# Editing an antibody Fv against a DUF3240 domain-containing protein

The target was a DUF3240 domain-containing protein.

Target sequence: MKLLIITAVSAFEKEIKSILRKAEVKVFSYQEVKGFRDNSEESVGSNWFAGETNERESLLFYAFVKKENVDHVFSLVEKFNNGQETLSKVHLVVMDIERSI

Starting Fv, numbered sequentially along each chain: VH: QVQLQQSGPRLVRPSQTLSLTCAISGDSGSSGDYPLSWIRQSPSRGLEWLGRTFPELSDVNDYAVSVKSRITVNPDTSRNQFTLQLNSVTPEDTALYYCARARVSTKDRDIRAFDYWGQGTLVTVSS VL: QSALTQPASVSGSPGQSITISCTGTSSDLGSDFVVNWYQQHPDKAPKVLLYEDSKRPSGVSSRFSGSKSGNTASLTISGLQAEDQADYHCSSVNRNERIVFGGGTKLTVL

The predicted pose of the binder on its target:
């Protein structure tokens, strides 16, 4: 068993759900979060509304998955990210589970 | 070299369905690997993005609000094609229609704009 | 109505520099969104001129440059030439990750 963690802008909610369904990840949880990115010193002066530009409505997904489903999730996320016209990306990590019930 | 070739009728009557096909050919460019878009152009509205299909995720295609109730974009990966269907057309749908694809984002040639366009199809909607 | 505002037309004489603006709201032109520029000659499909605000594809002259500040992107053409006479379009992506275009700018070389 592995733990998937997925973060993305809220606009990608249905795409992430479709990716998980297509990869046969049938059980998952998600919640609303704020995404934050620190701007460079060079752009600080031009970002009078830094709070508005530094924070994005985002989602955090998590699921307990079988090892054999992990590669399919990664493949679909990579194809989705590579085809995007924007720099917004779905971020995915996989973690080992030491113990679960 | 990726090439996009459009086909379909140039005259459609009001209330009917506009259908266009875009065939994709050239280097390793499988229609299943990339999102595919339709864009139209008219003198009154300029360029207008209509919608996009993600062939492996076609259940979550995305469409412009202005046409969302009338539009379907369908991939056909077995023939390296995708189609536009726009229902219940009116003369306001008269435009030059393009299919388009963004270049794959790889290393030094990372162009994320629409770098591949079909030749364009002028569709007239009239009686 | 276009989500991004461009001037309807601009003109200049050969050798001059001109600038075309593209203005949106914070939802259209934020720090996480990029602006692309397209050149379109008559009876031709648009061609990528600049991507990611200021990057040039190979084959595009260094006379074309771009910048973005706040909610305004700018395309600058230096050393204006007759073949630069064309329509110019900006595009970006809104907060719903939908692609939007400006209304287009007709450049006339006098």
């Amino acid at each position: 068993m592995k733990l998937l963690i997925i973060t993305a802008v809220s606009a990608f909610e249905k795409e992430i759900k479709s990716i998980l369904r297509k990869a046969e990840v049938k059980v998952f949880s998600y919640q609303e979060v704020k995404g934050f990115r620190d701007n460079s010193e060079e752009s600080v002066g031009s970002n009078w509304f830094a709070g508005e530009t530094n924070e994005r409505e985002s989602l955090l997904f998590y699921a307990f998955v079988k090892k054999e489903n992990v590669d399919h999730v990664f493949s679909l996320v990579e194809k989705f990210n590579n085809g995007q016209e924007t720099l917004s990306k779905v971020h995915l990590v996989v973690m080992d589970i030491e113990r679960s019930i | 070299q990726v090439q996009l070739q459009q086909s379909g009728p140039r005259l459609v009557r009001p209330s009917q369905t506009l259908s266009l096909t875009c065939a994709i050919s050239g280097d390793s460019g499988s229609s299943g690997d990339y999102p595919l878009s339709w864009i139209r152009q008219s003198p009154s509205r300029g360029l207008e993005w209509l919608g996009r299909t993600f062939p492996e995720l076609s259940d979550v295609n995305d469409y412009a609000v202005s046409v969302k109730s009338r539009i379907t974009v369908n991939p056909d990966t077995s023939r390296n094609q995708f189609t536009l269907q726009l229902n219940s057309v009116t003369p306001e749908d008269t435009a030059l229609y393009y299919c388009a694809r963004a270049r794959v984002s790889t290393k030094d040639r990372d162009i994320r704009a629409f770098d591949y366009w079909g030749q364009g199809t002028l569709v007239t909607v009239s009686s | 109505q276009s989500a991004l505002t461009q001037p309807a037309s601009v003109s200049g004489s050969p050798g001059q520099s001109i600038t075309i603006s593209c203005t949106g709201t914070s939802s259209d032109l934020g720090s996480d969104f990029v602006v692309n520029w397209y050149q379109q000659h008559p009876d031709k499909a648009p061609k990528v001129l600049l991507y990611e605000d200021s990057k040039r594809p190979s084959g595009v002259s260094s006379r074309f440059s771009g910048s973005k500040s706040g909610n305004t992107a700018s395309l600058t053409i230096s050393g204006l030439q007759a073949e630069d006479q064309a329509d110019y379009h900006c595009s970006s992506v809104n907060r719903n990750e939908r692609i939007v275009f400006g209304g287009g700018t007709k450049l006339t070389v006098l």

All structures and binding effects here are model predictions, and experiments might show otherwise.

## H:L57→Y

The first edit fell in CDR-H2, where H:L57 rested against the target's helical residues S18 and I19. (H: and L: mark the binder's heavy and light chains; target residues have no prefix.) The change greatly decreased predicted affinity relative to the starting design, which remained the baseline. The variant could not be placed reliably on the target, possibly because a tyrosine ring was too bulky for the space beside the helix.

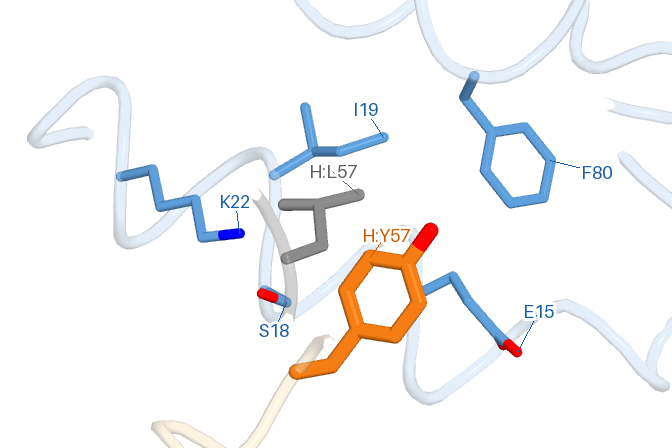
H:L57→Y beside E15, S18, I19, K22 and F80, with the old side chain gray, the new one orange and target residues blue. In every panel, a dashed line is a polar contact in that particular model; the description keeps to bonds found in a majority of the models.

## H:V60→K and H:R112→D

H:V60 lay against K14, E15 and S18. In CDR-H3, H:R112 hydrogen-bonded to the backbone of N81 and Q84, touched E85 and sat near the like-charged K89. Adding these edits was expected to make binding much weaker, and both were dropped.

No dependable complex emerged. Aspartate cannot donate arginine's hydrogen bonds and might repel E85, while lysine might repel K14. Either edit could have been responsible.

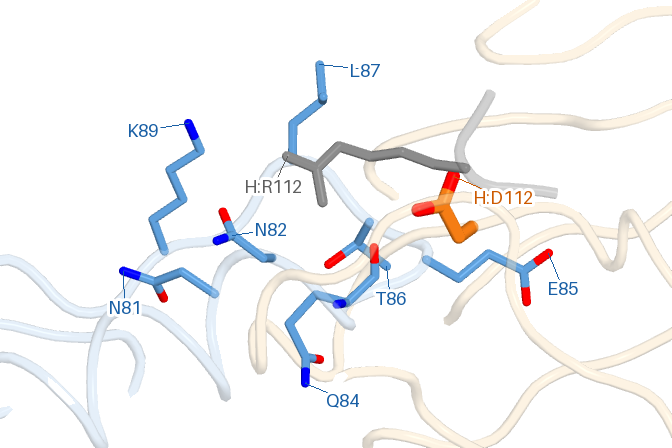
H:R112→D, overlaid on the earlier design's pose, near N81, Q84, E85 and K89.

## H:L57→N

This edit exchanged the leucine against S18 and I19 for a polar residue of similar size. The computed verdict was strongly unfavorable, so leucine stayed. The binding geometry was uncertain, but bulk alone could hardly explain this loss. Together with the tyrosine result, it suggested a need for both leucine's shape and its nonpolar surface.

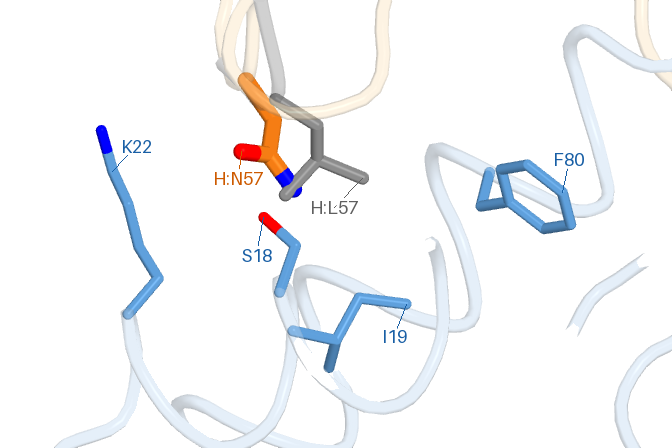
H:L57→N, overlaid on the earlier design's pose, near S18, I19, K22 and F80.

## H:E56→Q, H:V104→Q and H:F114→K

H:E56 had a salt bridge with K79, a backbone hydrogen bond with K22 and contact with target L76. In CDR-H3, H:V104 had no consistent partner, and H:F114 leaned on E85. This variant was predicted to bind more strongly than the baseline and replaced it.

H:K114 kept the contact with E85 and added a salt bridge to it. H:Q56 only grazed its former partners, H:Q104 still lacked a steady contact, and L:R95 came near the like-charged R56. The new charge pair may have helped, but the edits' contributions could not be separated.

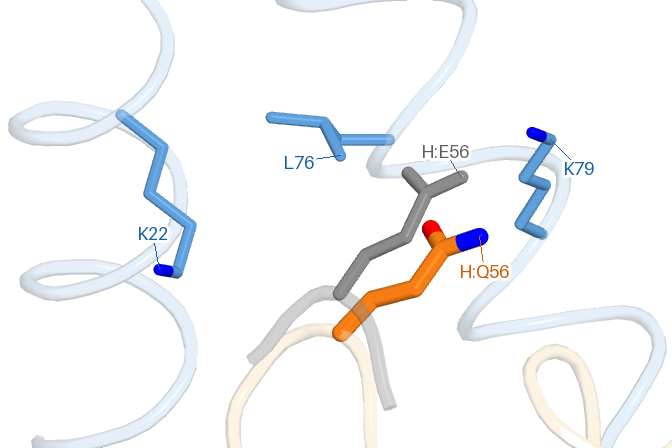
H:E56→Q with target K22, L76 and K79.

## H:Q56→I and L:V93→L

H:Q56 lightly brushed target K22, L76 and K79, while L:V93 in CDR-L3 sat against T86. With these edits, modelled recognition continued essentially unaltered, and the baseline was kept.

H:I56 settled against K79, L:L93 reached E85 as well as T86, and H:R52 gained a salt bridge with E15. The added contacts did not explain the unchanged result, a reminder that touching more of a target need not improve a design.

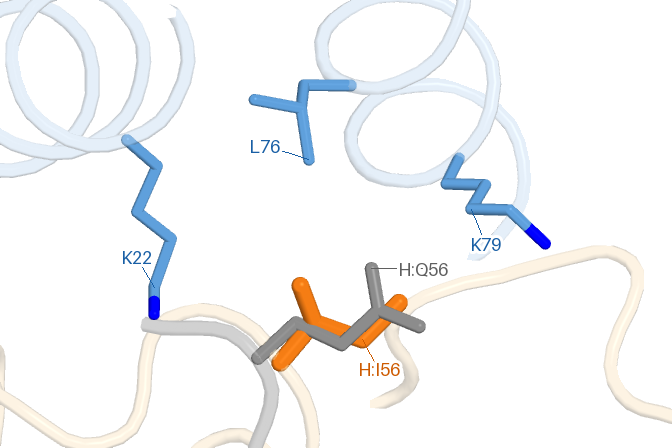
H:Q56→I with target K22, L76 and K79.

## L:R95→T

In CDR-L3, L:R95 made a backbone hydrogen bond with R56, although this put positive charges close together. The change left predicted affinity about the same and was not adopted. Threonine merely skimmed A11. Relief from charge repulsion may have offset the lost hydrogen bond, or neither may have mattered much.

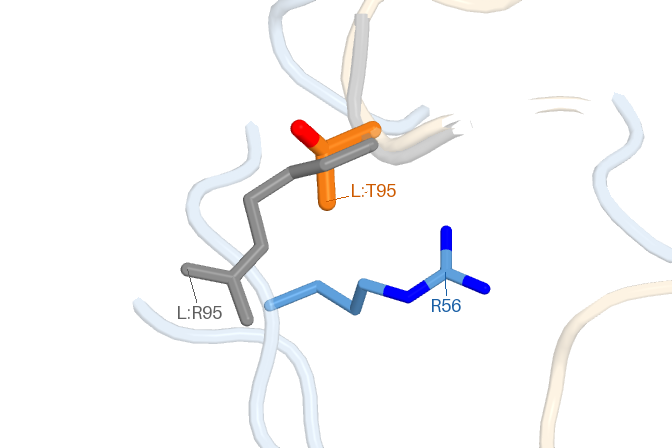
L:R95→T beside target R56.

## H:P35→A

H:P35 in CDR-H1 rested on G83, at the end of a target helix. Putting alanine here was expected to tighten binding, and the edit joined the baseline.

H:A35 formed a backbone-to-backbone hydrogen bond with G83. Proline lacks the amide hydrogen that other residues can donate, so freeing the backbone was a plausible cause. Elsewhere, H:Q56 settled against K79, and H:R112 was no longer close to K89.

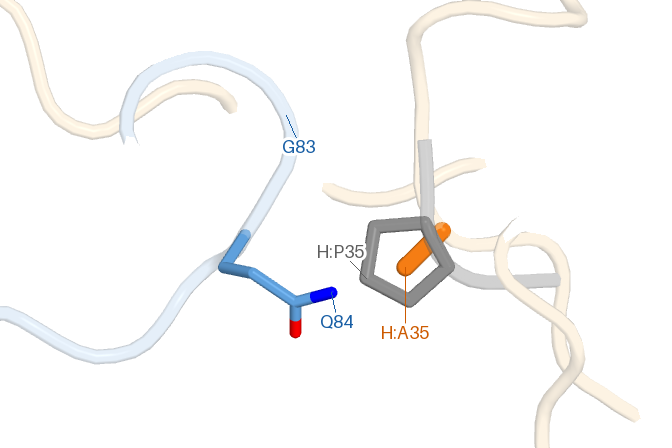
H:P35→A beside target G83 and Q84.

## L:E52→L and L:R95→E

L:E52 in CDR-L2 lay against target L87, and L:R95 had its backbone hydrogen bond with R56. The prediction for this pair was strongly unfavorable, and neither edit was kept.

The variant had no trustworthy placement. Glutamate beside R56 might have looked attractive on charge alone, but its effect could not be separated from that of losing L:E52, and the contacts offered no clear explanation.

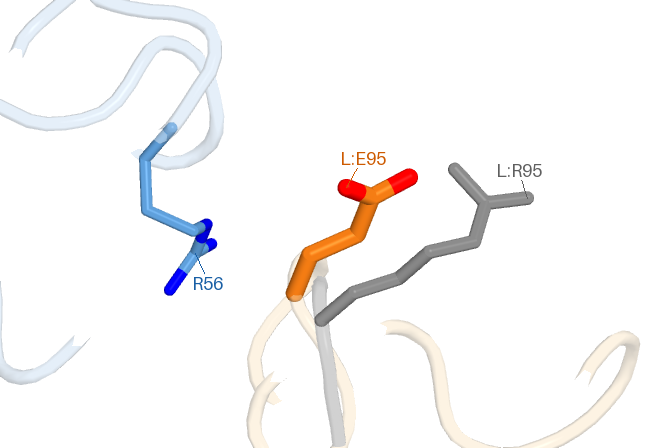
L:R95→E, overlaid on the earlier design's pose, beside R56.

## H:D33→Y, L:E52→M and L:V93→S

H:D33 in CDR-H1 formed a salt bridge with K79, while L:E52 and L:V93 touched target L87 and T86, respectively. This variant was modelled as binding far more weakly than the baseline and was discarded.

Its position on the target was unresolved. Tyrosine removed a complementary charge and serine removed nonpolar surface, either of which could have hurt. Both variants lacking L:E52 had now fared badly, although neither isolated that position.

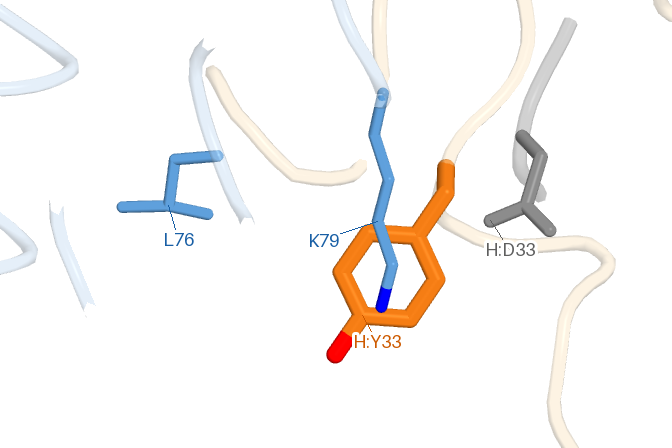
H:D33→Y with target L76 and K79.

## L:R95→Y

L:R95, the backbone hydrogen-bond partner of R56, was again edited alone. With tyrosine there, predicted recognition deteriorated sharply, so arginine stayed. No reliable bound structure was obtained. Because threonine had been tolerated in an earlier baseline, a poorly fitting rigid ring seemed a likelier cause than the loss of positive charge.

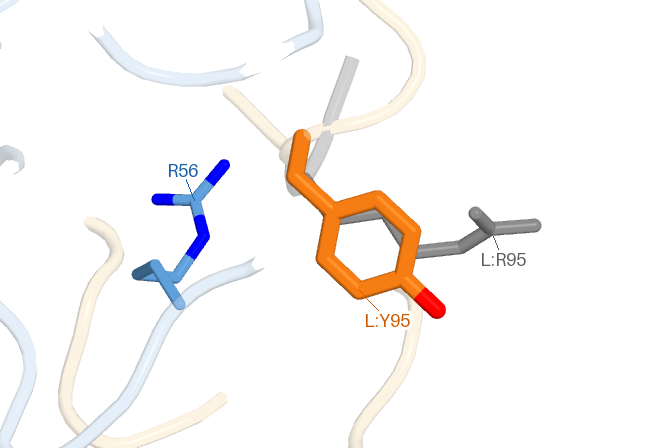
L:R95→Y, overlaid on the earlier design's pose, beside R56.

## H:F54→Y and L:V34→Y

Both original residues made hydrophobic contacts, H:F54 in CDR-H2 with F80 and L:V34 in CDR-L1 with target L87. The changes greatly decreased computed affinity and were set aside.

The new contacts could not be established. An added hydroxyl can be costly if buried without a partner, and tyrosine needs much more room than valine, so either site might have suffered.

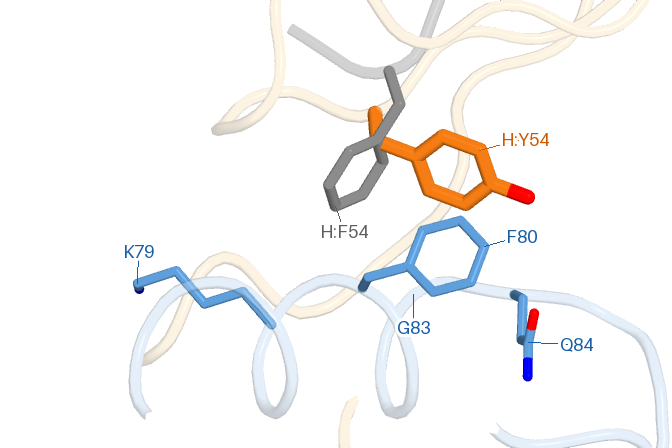
H:F54→Y among target K79, F80, G83 and Q84.

## H:A102→K, H:Q104→V and L:F33→Y

H:A102 in CDR-H3 sat against E85, while H:Q104 and L:F33 made only glancing contact with N82 and R56, respectively. Adding these edits was expected to weaken binding greatly, and the baseline stood.

No convincing arrangement was found. Since H:V104 had been accommodated in the starting design, suspicion fell more on the other edits. Lysine might have been too long for alanine's space despite the nearby negative charge, but it was not tested alone.

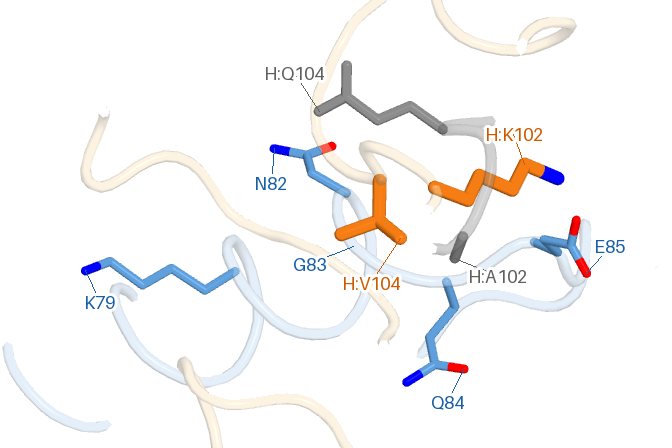
H:Q104→V and H:A102→K, overlaid on the earlier design's pose, near N82, G83, Q84 and E85.

## H:A35→Y

H:A35 held the backbone hydrogen bond with G83. Tyrosine was computed to be strongly unfavorable here, and alanine was retained.

The ring lay against G83 and Q84 and gained a hydrogen bond to Q84, but the backbone bond disappeared. So did the salt bridge from H:D59 to R21 and the contacts of H:Q56 with K79 and L:V34 with target L87. The large side chain probably shifted the wider interface to make room for itself.

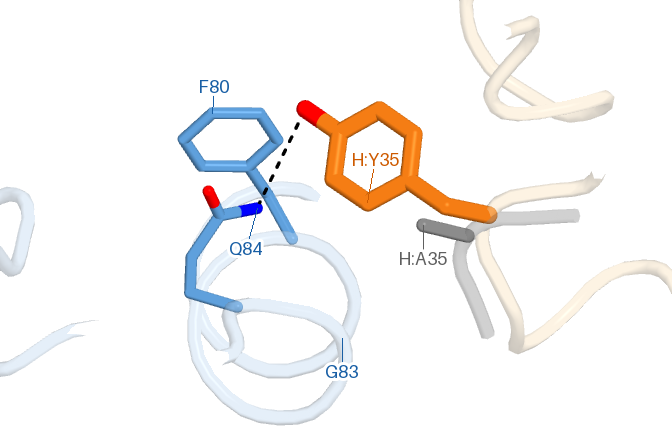
H:A35→Y beside target F80, G83 and Q84.

## H:R103→F

H:R103 in CDR-H3 made only marginal contact with Q84. The phenylalanine variant was predicted to bind far more weakly than the baseline and was dropped. It had no well-defined binding mode, and so faint an original contact did not explain the loss. Arginine may instead have supported the loop's shape.

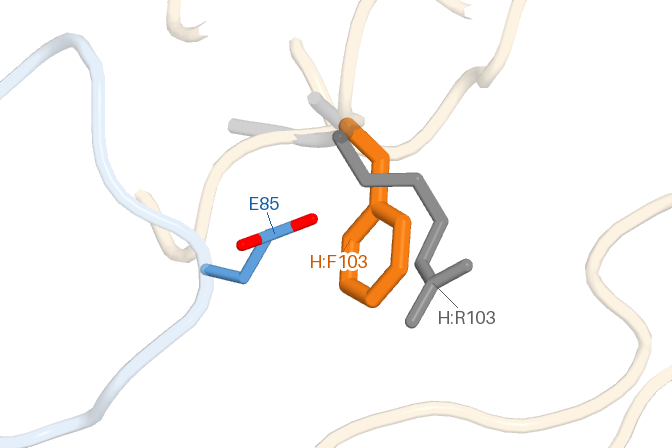
H:R103→F near target E85.

## H:A102→V and H:K114→F

H:A102 touched E85, whereas H:K114 no longer had any steady target contact in this baseline. With valine introduced and the original phenylalanine restored, modelled recognition improved, and both edits were carried forward.

Both side chains pressed against E85. H:R112 gained contact with T86 but approached K89 again, L:R98 neared the like-charged K14, and H:D33 lost its salt bridge with K79. Closer packing around E85 may have outweighed these costs. Evidently H:K114 was dispensable, despite having arrived in an improved variant.

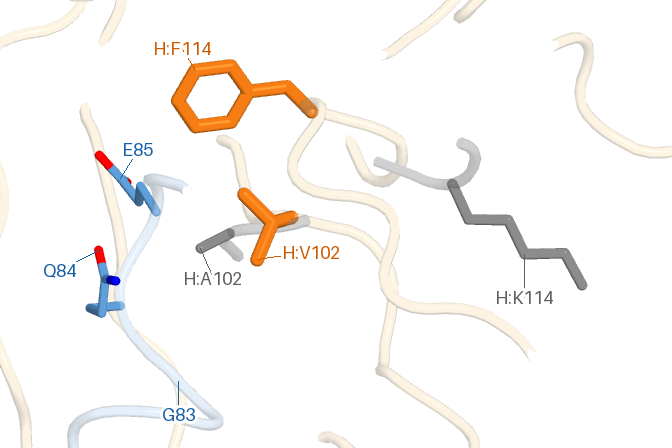
H:A102→V and H:K114→F with target G83, Q84 and E85.

## H:L36→D and L:E97→L

H:L36 in CDR-H1 scarcely reached E85. L:E97 in CDR-L3 touched V9, A11, F12 and T86, formed a salt bridge with R56, and hydrogen-bonded to T86 and S88. Adding the pair was expected to weaken binding, so it was not kept.

L:L97 retained contact with A11 and F12 only, and H:D36 had no steady partner. H:Y34 lost contact with G83 and H:A35 with E85, although L:I99 moved against E85. Leucine's inability to make glutamate's polar bonds was a likely cost, and aspartate may also have disturbed CDR-H1.

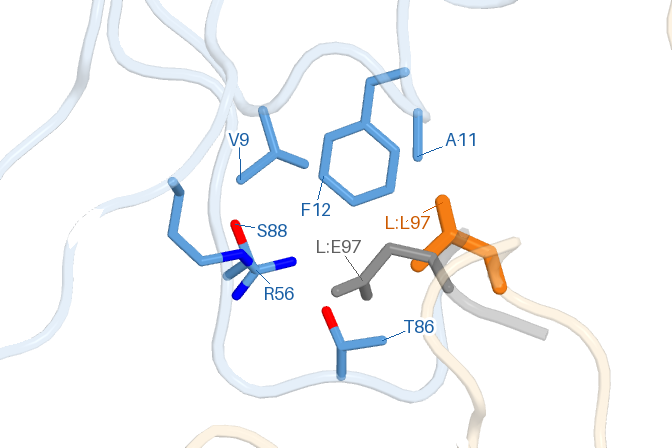
L:E97→L among target V9, A11, F12, R56, T86 and S88.

## H:V60→L

H:V60 in CDR-H2 fitted against the helix face formed by K14, E15 and S18. The computed effect of leucine was strongly unfavorable, and valine stayed.

Leucine kept E15 and S18 but exchanged K14 for F80. Contacts of H:Y34 with G83, H:A35 with E85 and H:L57 with E15 vanished, while H:Q56 gained a hydrogen bond to K79 and L:I99 met E85. Even this modest enlargement seemed enough to change how the binder sat.

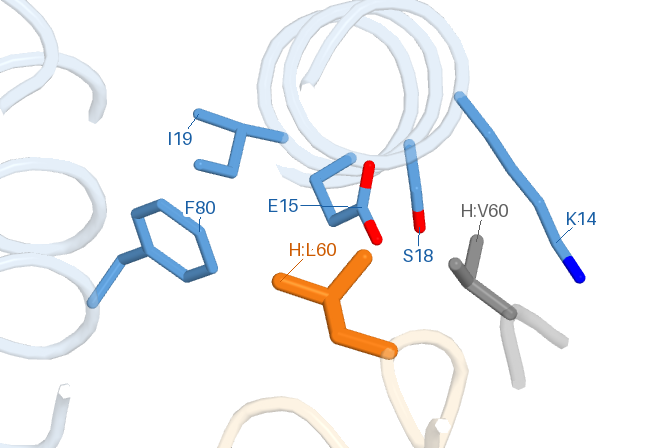
H:V60→L among target K14, E15, S18, I19 and F80.

## H:D115→A and L:I99→W

H:D115 in CDR-H3 had no consistent target contact, and L:I99 in CDR-L3 only brushed E85 and T86. This variant was predicted to bind more strongly than the baseline, and both edits were adopted.

Tryptophan lay against both residues and hydrogen-bonded to E85, while H:A115 still had no steady partner. H:R112 gained a hydrogen bond to the T86 backbone, H:F54 traded Q84 for K79, H:Y34 left G83, and H:D62 no longer sat near the like-charged E15. The indole plausibly filled spare room, although an indirect benefit from alanine could not be excluded.

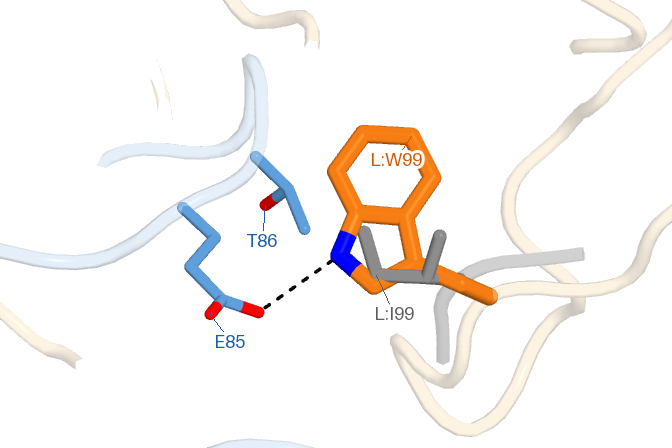
L:I99→W beside target E85 and T86.

## The resulting design and what the target favored

That last variant was the best overall, with predicted binding far better than that of the starting design. It carried H:P35→A, H:E56→Q, H:A102→V, H:V104→Q, H:D115→A and L:I99→W.

Final Fv: VH: QVQLQQSGPRLVRPSQTLSLTCAISGDSGSSGDYALSWIRQSPSRGLEWLGRTFPQLSDVNDYAVSVKSRITVNPDTSRNQFTLQLNSVTPEDTALYYCARVRQSTKDRDIRAFAYWGQGTLVTVSS VL: QSALTQPASVSGSPGQSITISCTGTSSDLGSDFVVNWYQQHPDKAPKVLLYEDSKRPSGVSSRFSGSKSGNTASLTISGLQAEDQADYHCSSVNRNERWVFGGGTKLTVL

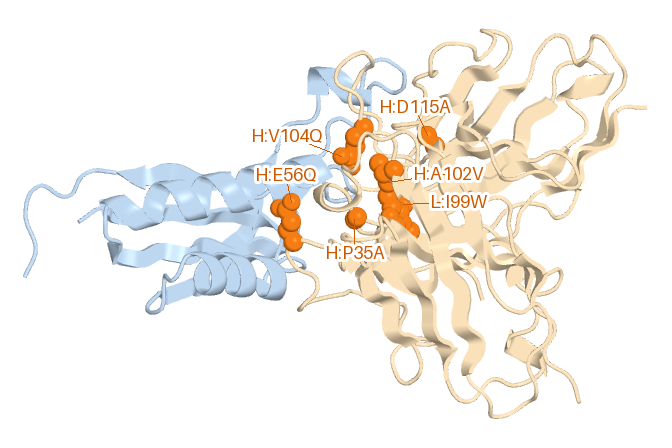
The whole final complex, with the target pale blue, the binder pale orange and side chains that differ from the start as orange spheres.

The predictions favored a binder that closely surrounded the target stretch from G83 to S88. A small residue with a free backbone amide, H:A35, suited G83. E85 took packing from H:V102 and H:F114, hydrogen bonds from H:S37 and L:W99, and a salt bridge from H:R52. H:R112 and H:Q104 hydrogen-bonded to the target backbone, the carboxylate of L:E97 suited T86 and S88, and L:V93, L:V34 and L:E52 covered target T86 and L87. Many of these preferences rested on modelled contacts or grouped edits, so they were less certain than those from single edits.

Along the helix from K14 to K22, the predictions favored closely fitting aliphatic side chains at H:L57 and H:V60. Beside them, acidic H:D59 paired with R21 and K22, and aromatic H:F54 lay against F80 on the other helix.

They disfavored enlarging H:V60, making H:L57 polar or aromatic, and putting aromatic rings in place of H:A35, H:R103 or L:R95. Variants that removed the polar bonds of H:R112 or L:E97 also fared worse. Added bulk accompanied predicted gains mainly around E85, where there appeared to be room for side chains of suitable shape.